# Side-chain requirements of a minibinder against a PemK/MazF family toxin

This site on a bacterial type II toxin-antitoxin system PemK/MazF family toxin poses a mixed chemical problem. Nonpolar side chains on its strands and loops lie among arginines and a lysine, so a binder must cover greasy surface while accommodating charges that prefer water. The starting design is an 86-residue minibinder that meets the site mainly through helices 1 and 4. All structures and binding effects described here are computed rather than measured.

Target sequence: MNRGEVWWAQLPGLKGRRPVLLLTRTAVIGYRTSVTVAPLTRTIREIRSHVRLGANDGVPKESAVNLDDLQTIAKKRLVRHVTTLSRSRMQQVDEAIRFALALPPFQKDAP

Starting binder sequence: SREELEELEWEAYMALWTLMRDSELAERVFRAIRESGKVLSAEEIARAVAPYVKEEHEEFLSLAAEILAEYMRVRAEVEREEAERR

This is the structural model for those sequences.
Amino acid sequence: MNRGEVWWAQLPGLKGRRPVLLLTRTAVIGYRTSVTVAPLTRTIREIRSHVRLGANDGVPKESAVNLDDLQTIAKKRLVRHVTTLSRSRMQQVDEAIRFALALPPFQKDAP
Amino acid sequence: SREELEELEWEAYMALWTLMRDSELAERVFRAIRESGKVLSAEEIARAVAPYVKEEHEEFLSLAAEILAEYMRVRAEVEREEAERR
Repeated sequence: MNRGEVWWAQLPGLKGRRPVLLLTRTAVIGYRTSVTVAPLTRTIREIRSHVRLGANDGVPKESAVNLDDLQTIAKKRLVRHVTTLSRSRMQQVDEAIRFALALPPFQKDAP
Repeated sequence: SREELEELEWEAYMALWTLMRDSELAERVFRAIRESGKVLSAEEIARAVAPYVKEEHEEFLSLAAEILAEYMRVRAEVEREEAERR
């Protein structure tokens, strides 16, 4: 179980199940009872806090990851691995998180 | 509502695909479900698909069956409402 994996989750208090993207850093996932996730949705919007996924990502229907909707859930609610996003796609996710949380942009130059 | 049905359809297809990991099979099975118009319980669905699913994913089979059952019920409701307007 690693950051960047998409899993089916039973989300609390809602309609309550859908694929989610695992965002907790890999080094601590094994030691924690909770993880931070963002849901996938059918609704495709052209906004900077969403990342579009499709067949190239191992997602058979066009979907978006909604980084405006970060949630912390019990790790046991992750019930089935769906796919693992590429490094390139995760860079887009990182940018979307920075936008969603009003964080400064990543510095690409570090001499 | 039609929008609610479309969201459930997406969830149902994603769940079926996740169970089967075979896009051709998942597409054929899902099309058969859509065209049949049948409404099955989660238990009936789980029993029908269990031979095609490895036992290690039993918790997901139960969840997937619930999603598919909800899709069938909501689809039947929407189609009934649309038929009444004719």

Each trial mutates the running best, initially the starting binder, and is compared with it.

## Trial 1: p.Trp10Tyr

Once p.Trp10Tyr is made, the binder is predicted to grip the target more loosely than the running best does. In helix 1, Trp10 lies against target Pro19, Leu40, Thr41, Arg42, Lys61 and Ser63. Tyrosine preserves a hydrogen bond to target Ser63 but no longer reaches Pro19, Leu40 or Thr41, suggesting that the smaller ring covers too little surface in this design. Trp10 stays.

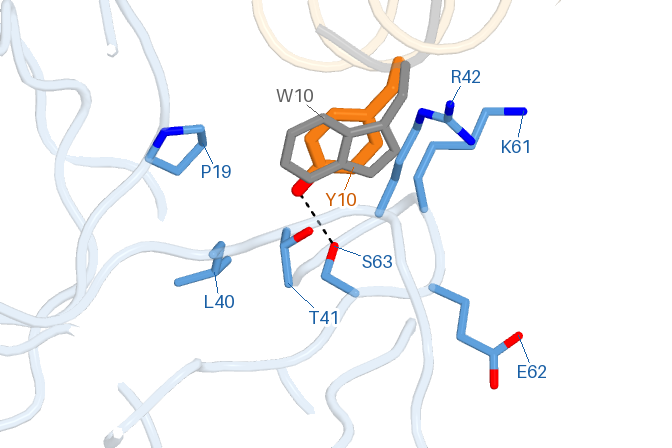
Binder p.Trp10Tyr near target Pro19, Leu40, Thr41 and Ser63, with the old side chain gray, the new one orange and target residues blue. In every panel, a dashed line is a polar contact in that particular model; some don't hold up in repeat predictions, and the text doesn't count them.

## Trial 2: p.Leu63Phe

The mutation p.Leu63Phe is expected to strengthen the complex with the target. Leu63, in helix 4, touches target Gln10 and Arg17, whereas phenylalanine meets target Trp8, Ala9, Arg17 and Val79. The broad ring probably covers these strand residues better, outweighing the lost packing of binder Thr18 against target Arg80 and binder Glu59 against target Val79. Phe63 is carried forward.

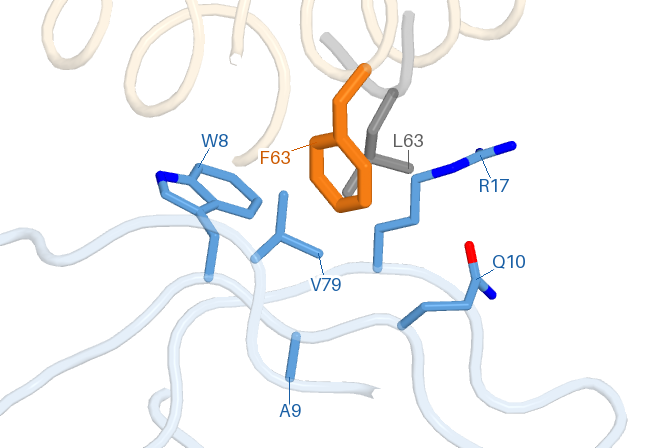
Binder p.Leu63Phe beside target Trp8, Ala9, Gln10, Arg17 and Val79.

## Trial 3: p.Ile67Tyr

Of the running best and the p.Ile67Tyr variant, the better predicted binder is the running best, by a wide margin. Ile67 in helix 4 rests against target Trp8 and Arg17. The variant cannot be placed reliably on the target, so its contacts are unknown. A long phenolic side chain may not fit where compact isoleucine does. Ile67 is retained.

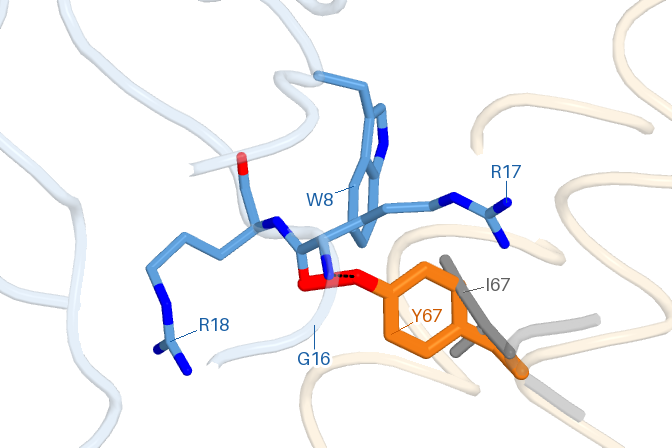
Binder p.Ile67Tyr with target Trp8, Gly16, Arg17 and Arg18.

## Trial 4: p.Arg21Lys

If p.Arg21Lys is made, binding is predicted to be poorer. Arg21, in a binder loop, hydrogen-bonds to the backbone of target His81 and Val82 despite the nearby positive charge of target Arg80. Lysine keeps that potential repulsion and the Val82 bond but loses the His81 bond. Its amine probably cannot span the backbone as a branched guanidinium group can. Arg21 stays.

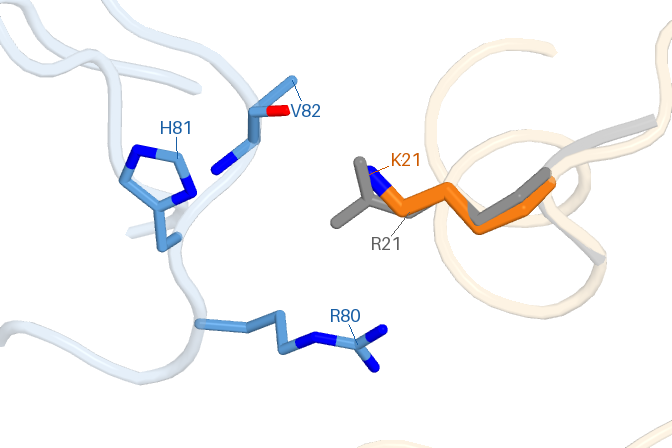
Binder p.Arg21Lys near target Arg80, His81 and Val82.

## Trial 5: p.Arg21Glu

Once p.Arg21Glu is made, the binder is expected to hold the target more loosely than the running best does. A negative charge might seem suited to target Arg80, but glutamate finds no lasting partner, and its carboxylate cannot donate hydrogen bonds to target His81 and Val82. Together with the lysine result, this suggests that the backbone bonds matter more than charge matching. Arg21 is again retained.

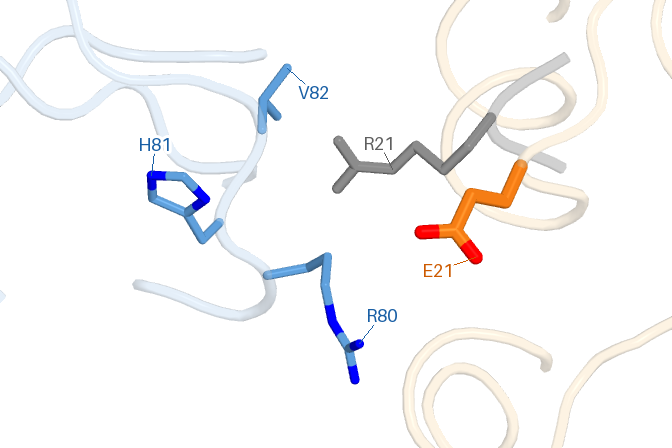
Binder p.Arg21Glu near target Arg80, His81 and Val82.

## Trial 6: p.Glu66Asp

The mutation p.Glu66Asp is expected to leave the strength of the complex about unchanged. Either acid at this helix 4 position only grazes target Arg17, so shortening the side chain apparently has little to disturb. The running best keeps Glu66.

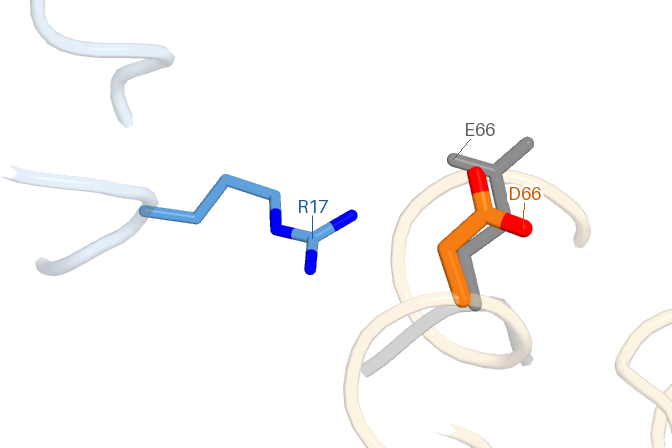
Binder p.Glu66Asp beside target Arg17.

## Trial 7: p.Glu6Thr + p.Thr18Val + p.Phe63Gly

Between the running best and the p.Glu6Thr + p.Thr18Val + p.Phe63Gly variant, predicted binding strongly favors the running best. In helix 1, Thr6 still touches target Arg42 but lacks the salt bridge of glutamate. Val18 contacts target Trp8, Arg80 and Val82 but gives up the threonine hydrogen bond to Trp8. Gly63 removes the ring covering the target strands and scarcely reaches target Arg17. Each loss could contribute, and none of the mutations is kept.

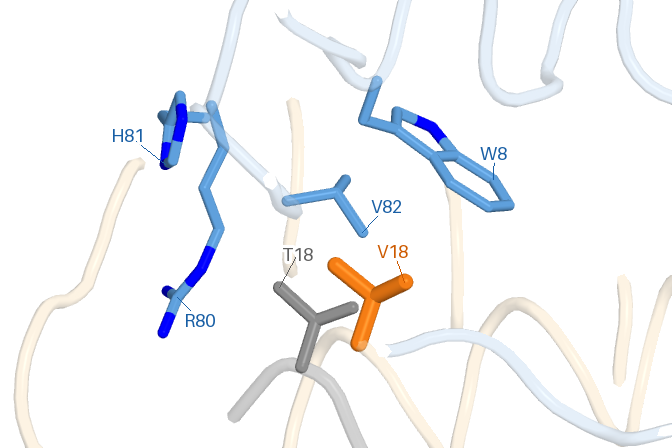
Binder p.Thr18Val with target Trp8, Arg80, His81 and Val82.

## Trial 8: p.Met14Leu

If p.Met14Leu is made, binding is predicted to be comparable. Met14 in helix 1 sits against target Trp8, Val59 and Pro60, and leucine exchanges the Val59 contact for one with target Lys61. A nonpolar side chain of similar volume appears to serve about equally well. Met14 remains.

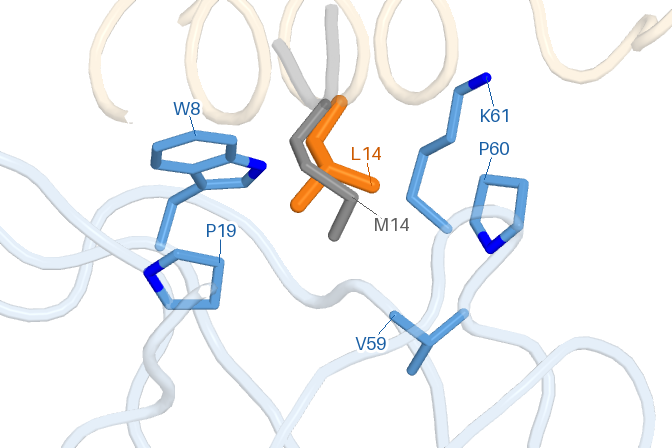
Binder p.Met14Leu among target Trp8, Val59, Pro60 and Lys61.

## Trial 9: p.Phe63Val

Once p.Phe63Val is made, the modelled grip on the target is far looser than that of the running best. Phenylalanine spans target Trp8, Ala9, Arg17 and Val79, while valine maintains no contact. The order of phenylalanine, then leucine, then valine suggests that this position needs reach as well as hydrophobicity. Phe63 stays.

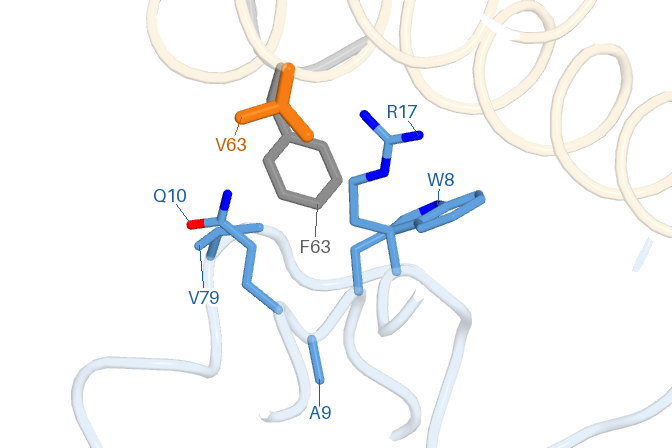
Binder p.Phe63Val with target Trp8, Ala9, Arg17 and Val79.

## Trial 10: p.Phe60Gly

The mutation p.Phe60Gly is expected to weaken the complex greatly. Phe60 in helix 4 covers target Trp8, Val79 and Arg80, whereas glycine only brushes Arg80, and the binder shifts on the target. Binder Trp10 and Thr18 lose their hydrogen bonds to target Ser63 and Trp8, respectively. Binder Met14 newly meets target Pro19, and binder Trp17 meets target Ala55 and Gly58, evidently without compensating. The ring probably helps seat the whole interface, and glycine may also loosen the helix. Phe60 is retained.

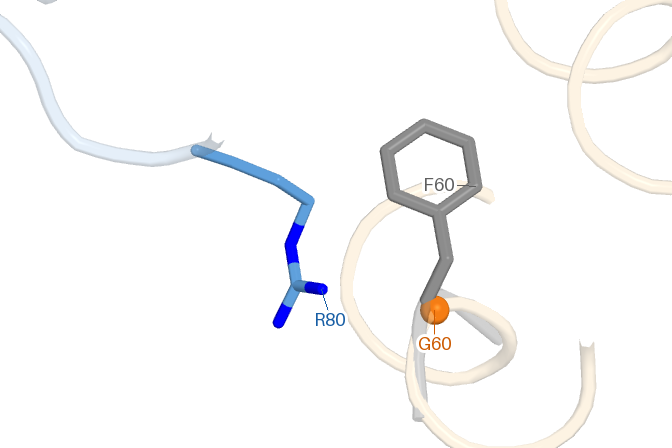
Binder p.Phe60Gly near target Arg80, with the old binder laid onto the new pose.

## Trial 11: p.Phe60Arg + p.Phe63Asp + p.Glu70Val

Of the running best and the p.Phe60Arg + p.Phe63Asp + p.Glu70Val variant, the running best is computed to bind far better. In helix 4, charged groups replace the rings that cover target Trp8 and Val79, and valine replaces an acid paired with target Arg17. No trustworthy binding arrangement emerges, so new contacts cannot explain the result. Burying charges against nonpolar surface is a plausible cost. The set is discarded.

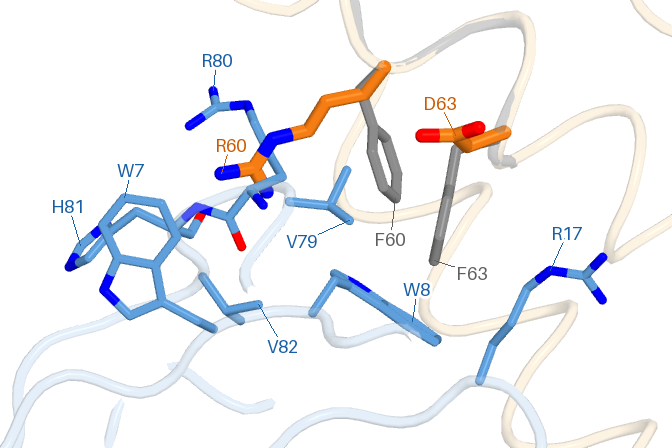
Binder p.Phe60Arg + p.Phe63Asp near target Trp8, Arg17, Val79 and Arg80, with the variant laid onto the earlier design's pose.

## Trial 12: p.Glu11Ala

If p.Glu11Ala is made, binding is predicted to be better. Glu11 in helix 1 forms a salt bridge with target Arg18, while alanine only skims target Trp8 and Arg17. Elsewhere, binder Phe63 gains contact with target Gln10, and binder Glu66 with target Arg17. The salt bridge may not repay the cost of stripping water from the carboxylate, or alanine may let neighboring residues settle closer. Ala11 is carried forward.

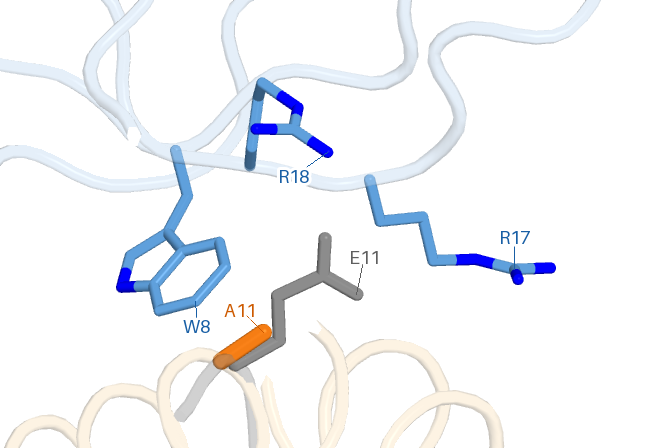
Binder p.Glu11Ala beside target Trp8, Arg17 and Arg18.

## Trial 13: p.Met14Tyr + p.Phe60Met + p.Glu66Asp

Once p.Met14Tyr + p.Phe60Met + p.Glu66Asp is introduced, the binder is predicted to grip more loosely than the running best does. Tyr14 adds target Pro19 and Val82 to the former methionine contacts, Met60 keeps the partners of phenylalanine, and binder Asp66 and Glu70 form salt bridges with target Arg17. These contacts do not explain the decline. Crowding at position 14 or extra flexibility at position 60 is possible, but neither is isolated here. The running best stands.

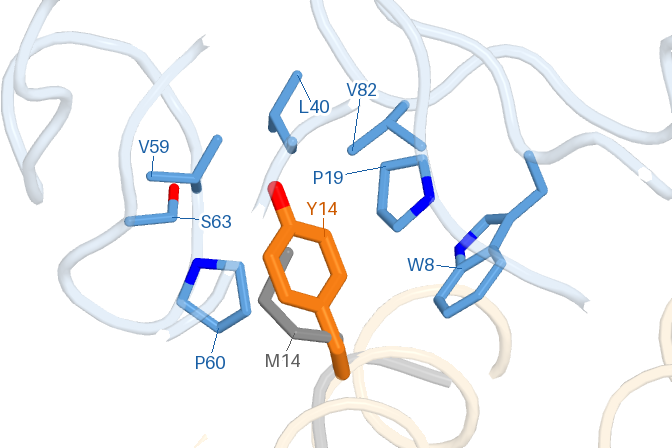
Binder p.Met14Tyr among target Trp8, Pro19, Val59, Pro60 and Val82.

## Trial 14: p.Glu7Tyr + p.Met14Val + p.Arg21Gln

The combination p.Glu7Tyr + p.Met14Val + p.Arg21Gln is expected to weaken the complex severely. Glu7 in helix 1 pairs with target Arg18 and hydrogen-bonds to target Thr41 and the Arg42 backbone. Tyrosine still lies against Arg18 but trades this polar network for a bond to the target Arg17 backbone. Val14 misses target Val59, Gln21 loses the backbone bonds of arginine, and binder Trp10 no longer bonds to target Ser63. The cost cannot be assigned to one mutation, and none is kept.

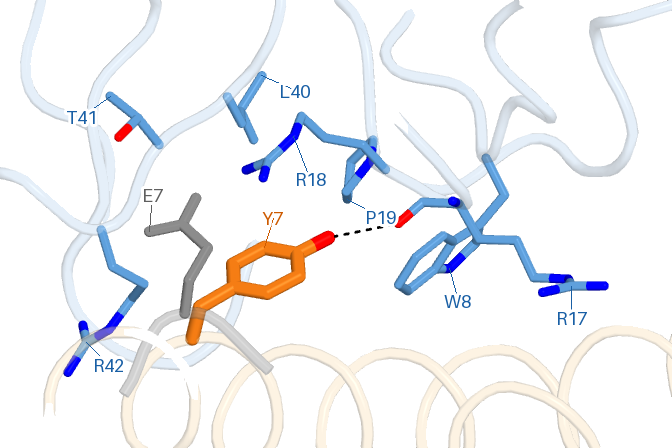
Binder p.Glu7Tyr near target Arg17, Arg18, Thr41 and Arg42.

## Trial 15: p.Trp10Tyr + p.Ala11Leu + p.Glu55Pro

Of the running best and the p.Trp10Tyr + p.Ala11Leu + p.Glu55Pro variant, the better predicted binder is the variant. Tyr10 gives up target Pro19 and Leu40, gains Lys61, and keeps Thr41, Arg42 and the Ser63 hydrogen bond. Leu11 presses against target Trp8 and Arg18, where alanine makes little contact. Binder loop position 55 has no persistent target partner before or after.

Tyrosine alone is unfavorable in the starting design, so its setting may matter. Leucine may supply packing that offsets the smaller ring, and proline may stiffen the loop, but their contributions are not separated. All three mutations are carried forward.

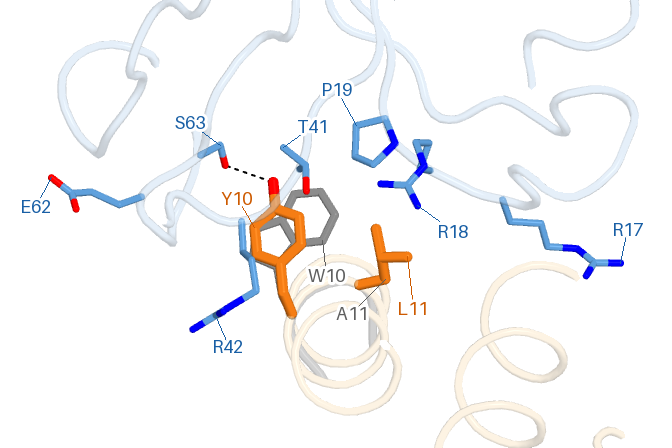
Binder p.Trp10Tyr + p.Ala11Leu near target Arg18, Pro19, Thr41, Arg42 and Ser63.

## Trial 16: p.Tyr10Phe

If p.Tyr10Phe is made, binding is expected to be poorer. Phenylalanine touches target Thr41, Arg42, Lys61 and Ser63 just as tyrosine does, but has no hydroxyl to bond with Ser63. Binder Glu6 also loses its packing against target Arg42. With the ring contacts preserved, the missing hydrogen bond is the likeliest cause. Tyr10 stays.

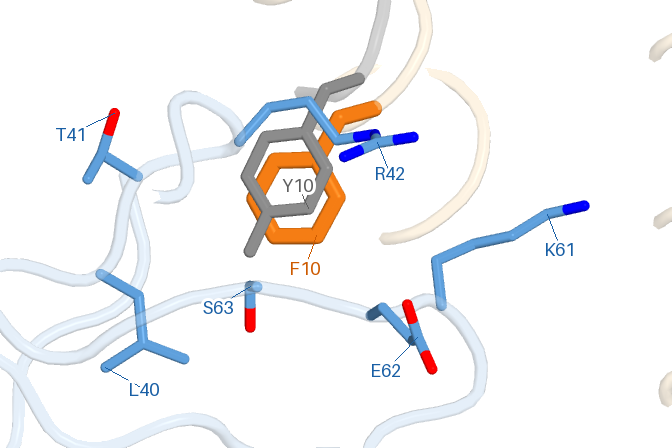
Binder p.Tyr10Phe beside target Thr41, Arg42, Lys61 and Ser63.

## The design with p.Trp10Tyr + p.Glu11Leu + p.Glu55Pro + p.Leu63Phe

The overall best is the design from trial 15. It is predicted to bind far better than the starting binder, and its interface is modelled with confidence.

Final binder sequence: SREELEELEYLAYMALWTLMRDSELAERVFRAIRESGKVLSAEEIARAVAPYVKPEHEEFLSFAAEILAEYMRVRAEVEREEAERR

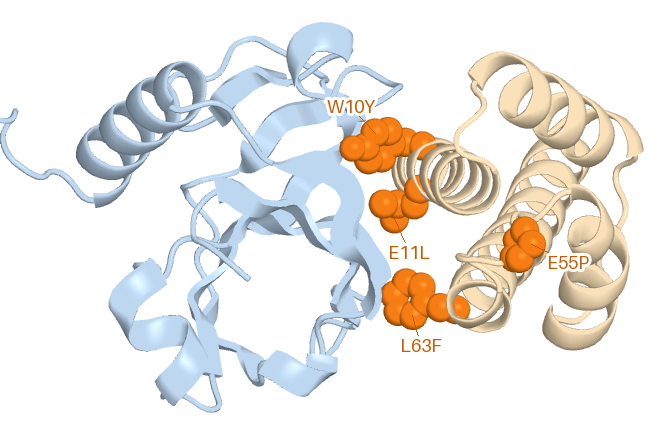
The whole final complex, with the target pale blue, the binder pale orange and side chains that differ from the start as orange spheres.

## What the target wants from a binder

The predictions favor a largely nonpolar cover around target Trp8 and Val79. Helix 4 supplies phenylalanines at binder positions 60 and 63 and a compact isoleucine at 67. Helix 1 adds methionine or leucine at 14 and a nonpolar residue at 11, where alanine improves on glutamate and leucine belongs to the best combination.

Around this core, the predictions favor well-placed hydrogen bonds. Binder position 10 suits an aromatic side chain able to bond with target Ser63, and position 21 suits arginine, which reaches the backbone of target His81 and Val82. The best design also keeps binder Glu6, Glu7 and Thr18 opposite target Arg42, Arg18 and Trp8, respectively, although these are tested only in combinations.

The predictions argue against glycine at binder position 60, short side chains at 63, tyrosine at 67 and, less certainly, charges in place of the phenylalanines. They also discourage choosing an acid merely because a target arginine is near, since glutamate is the poorer option against alanine at 11 and against arginine at 21.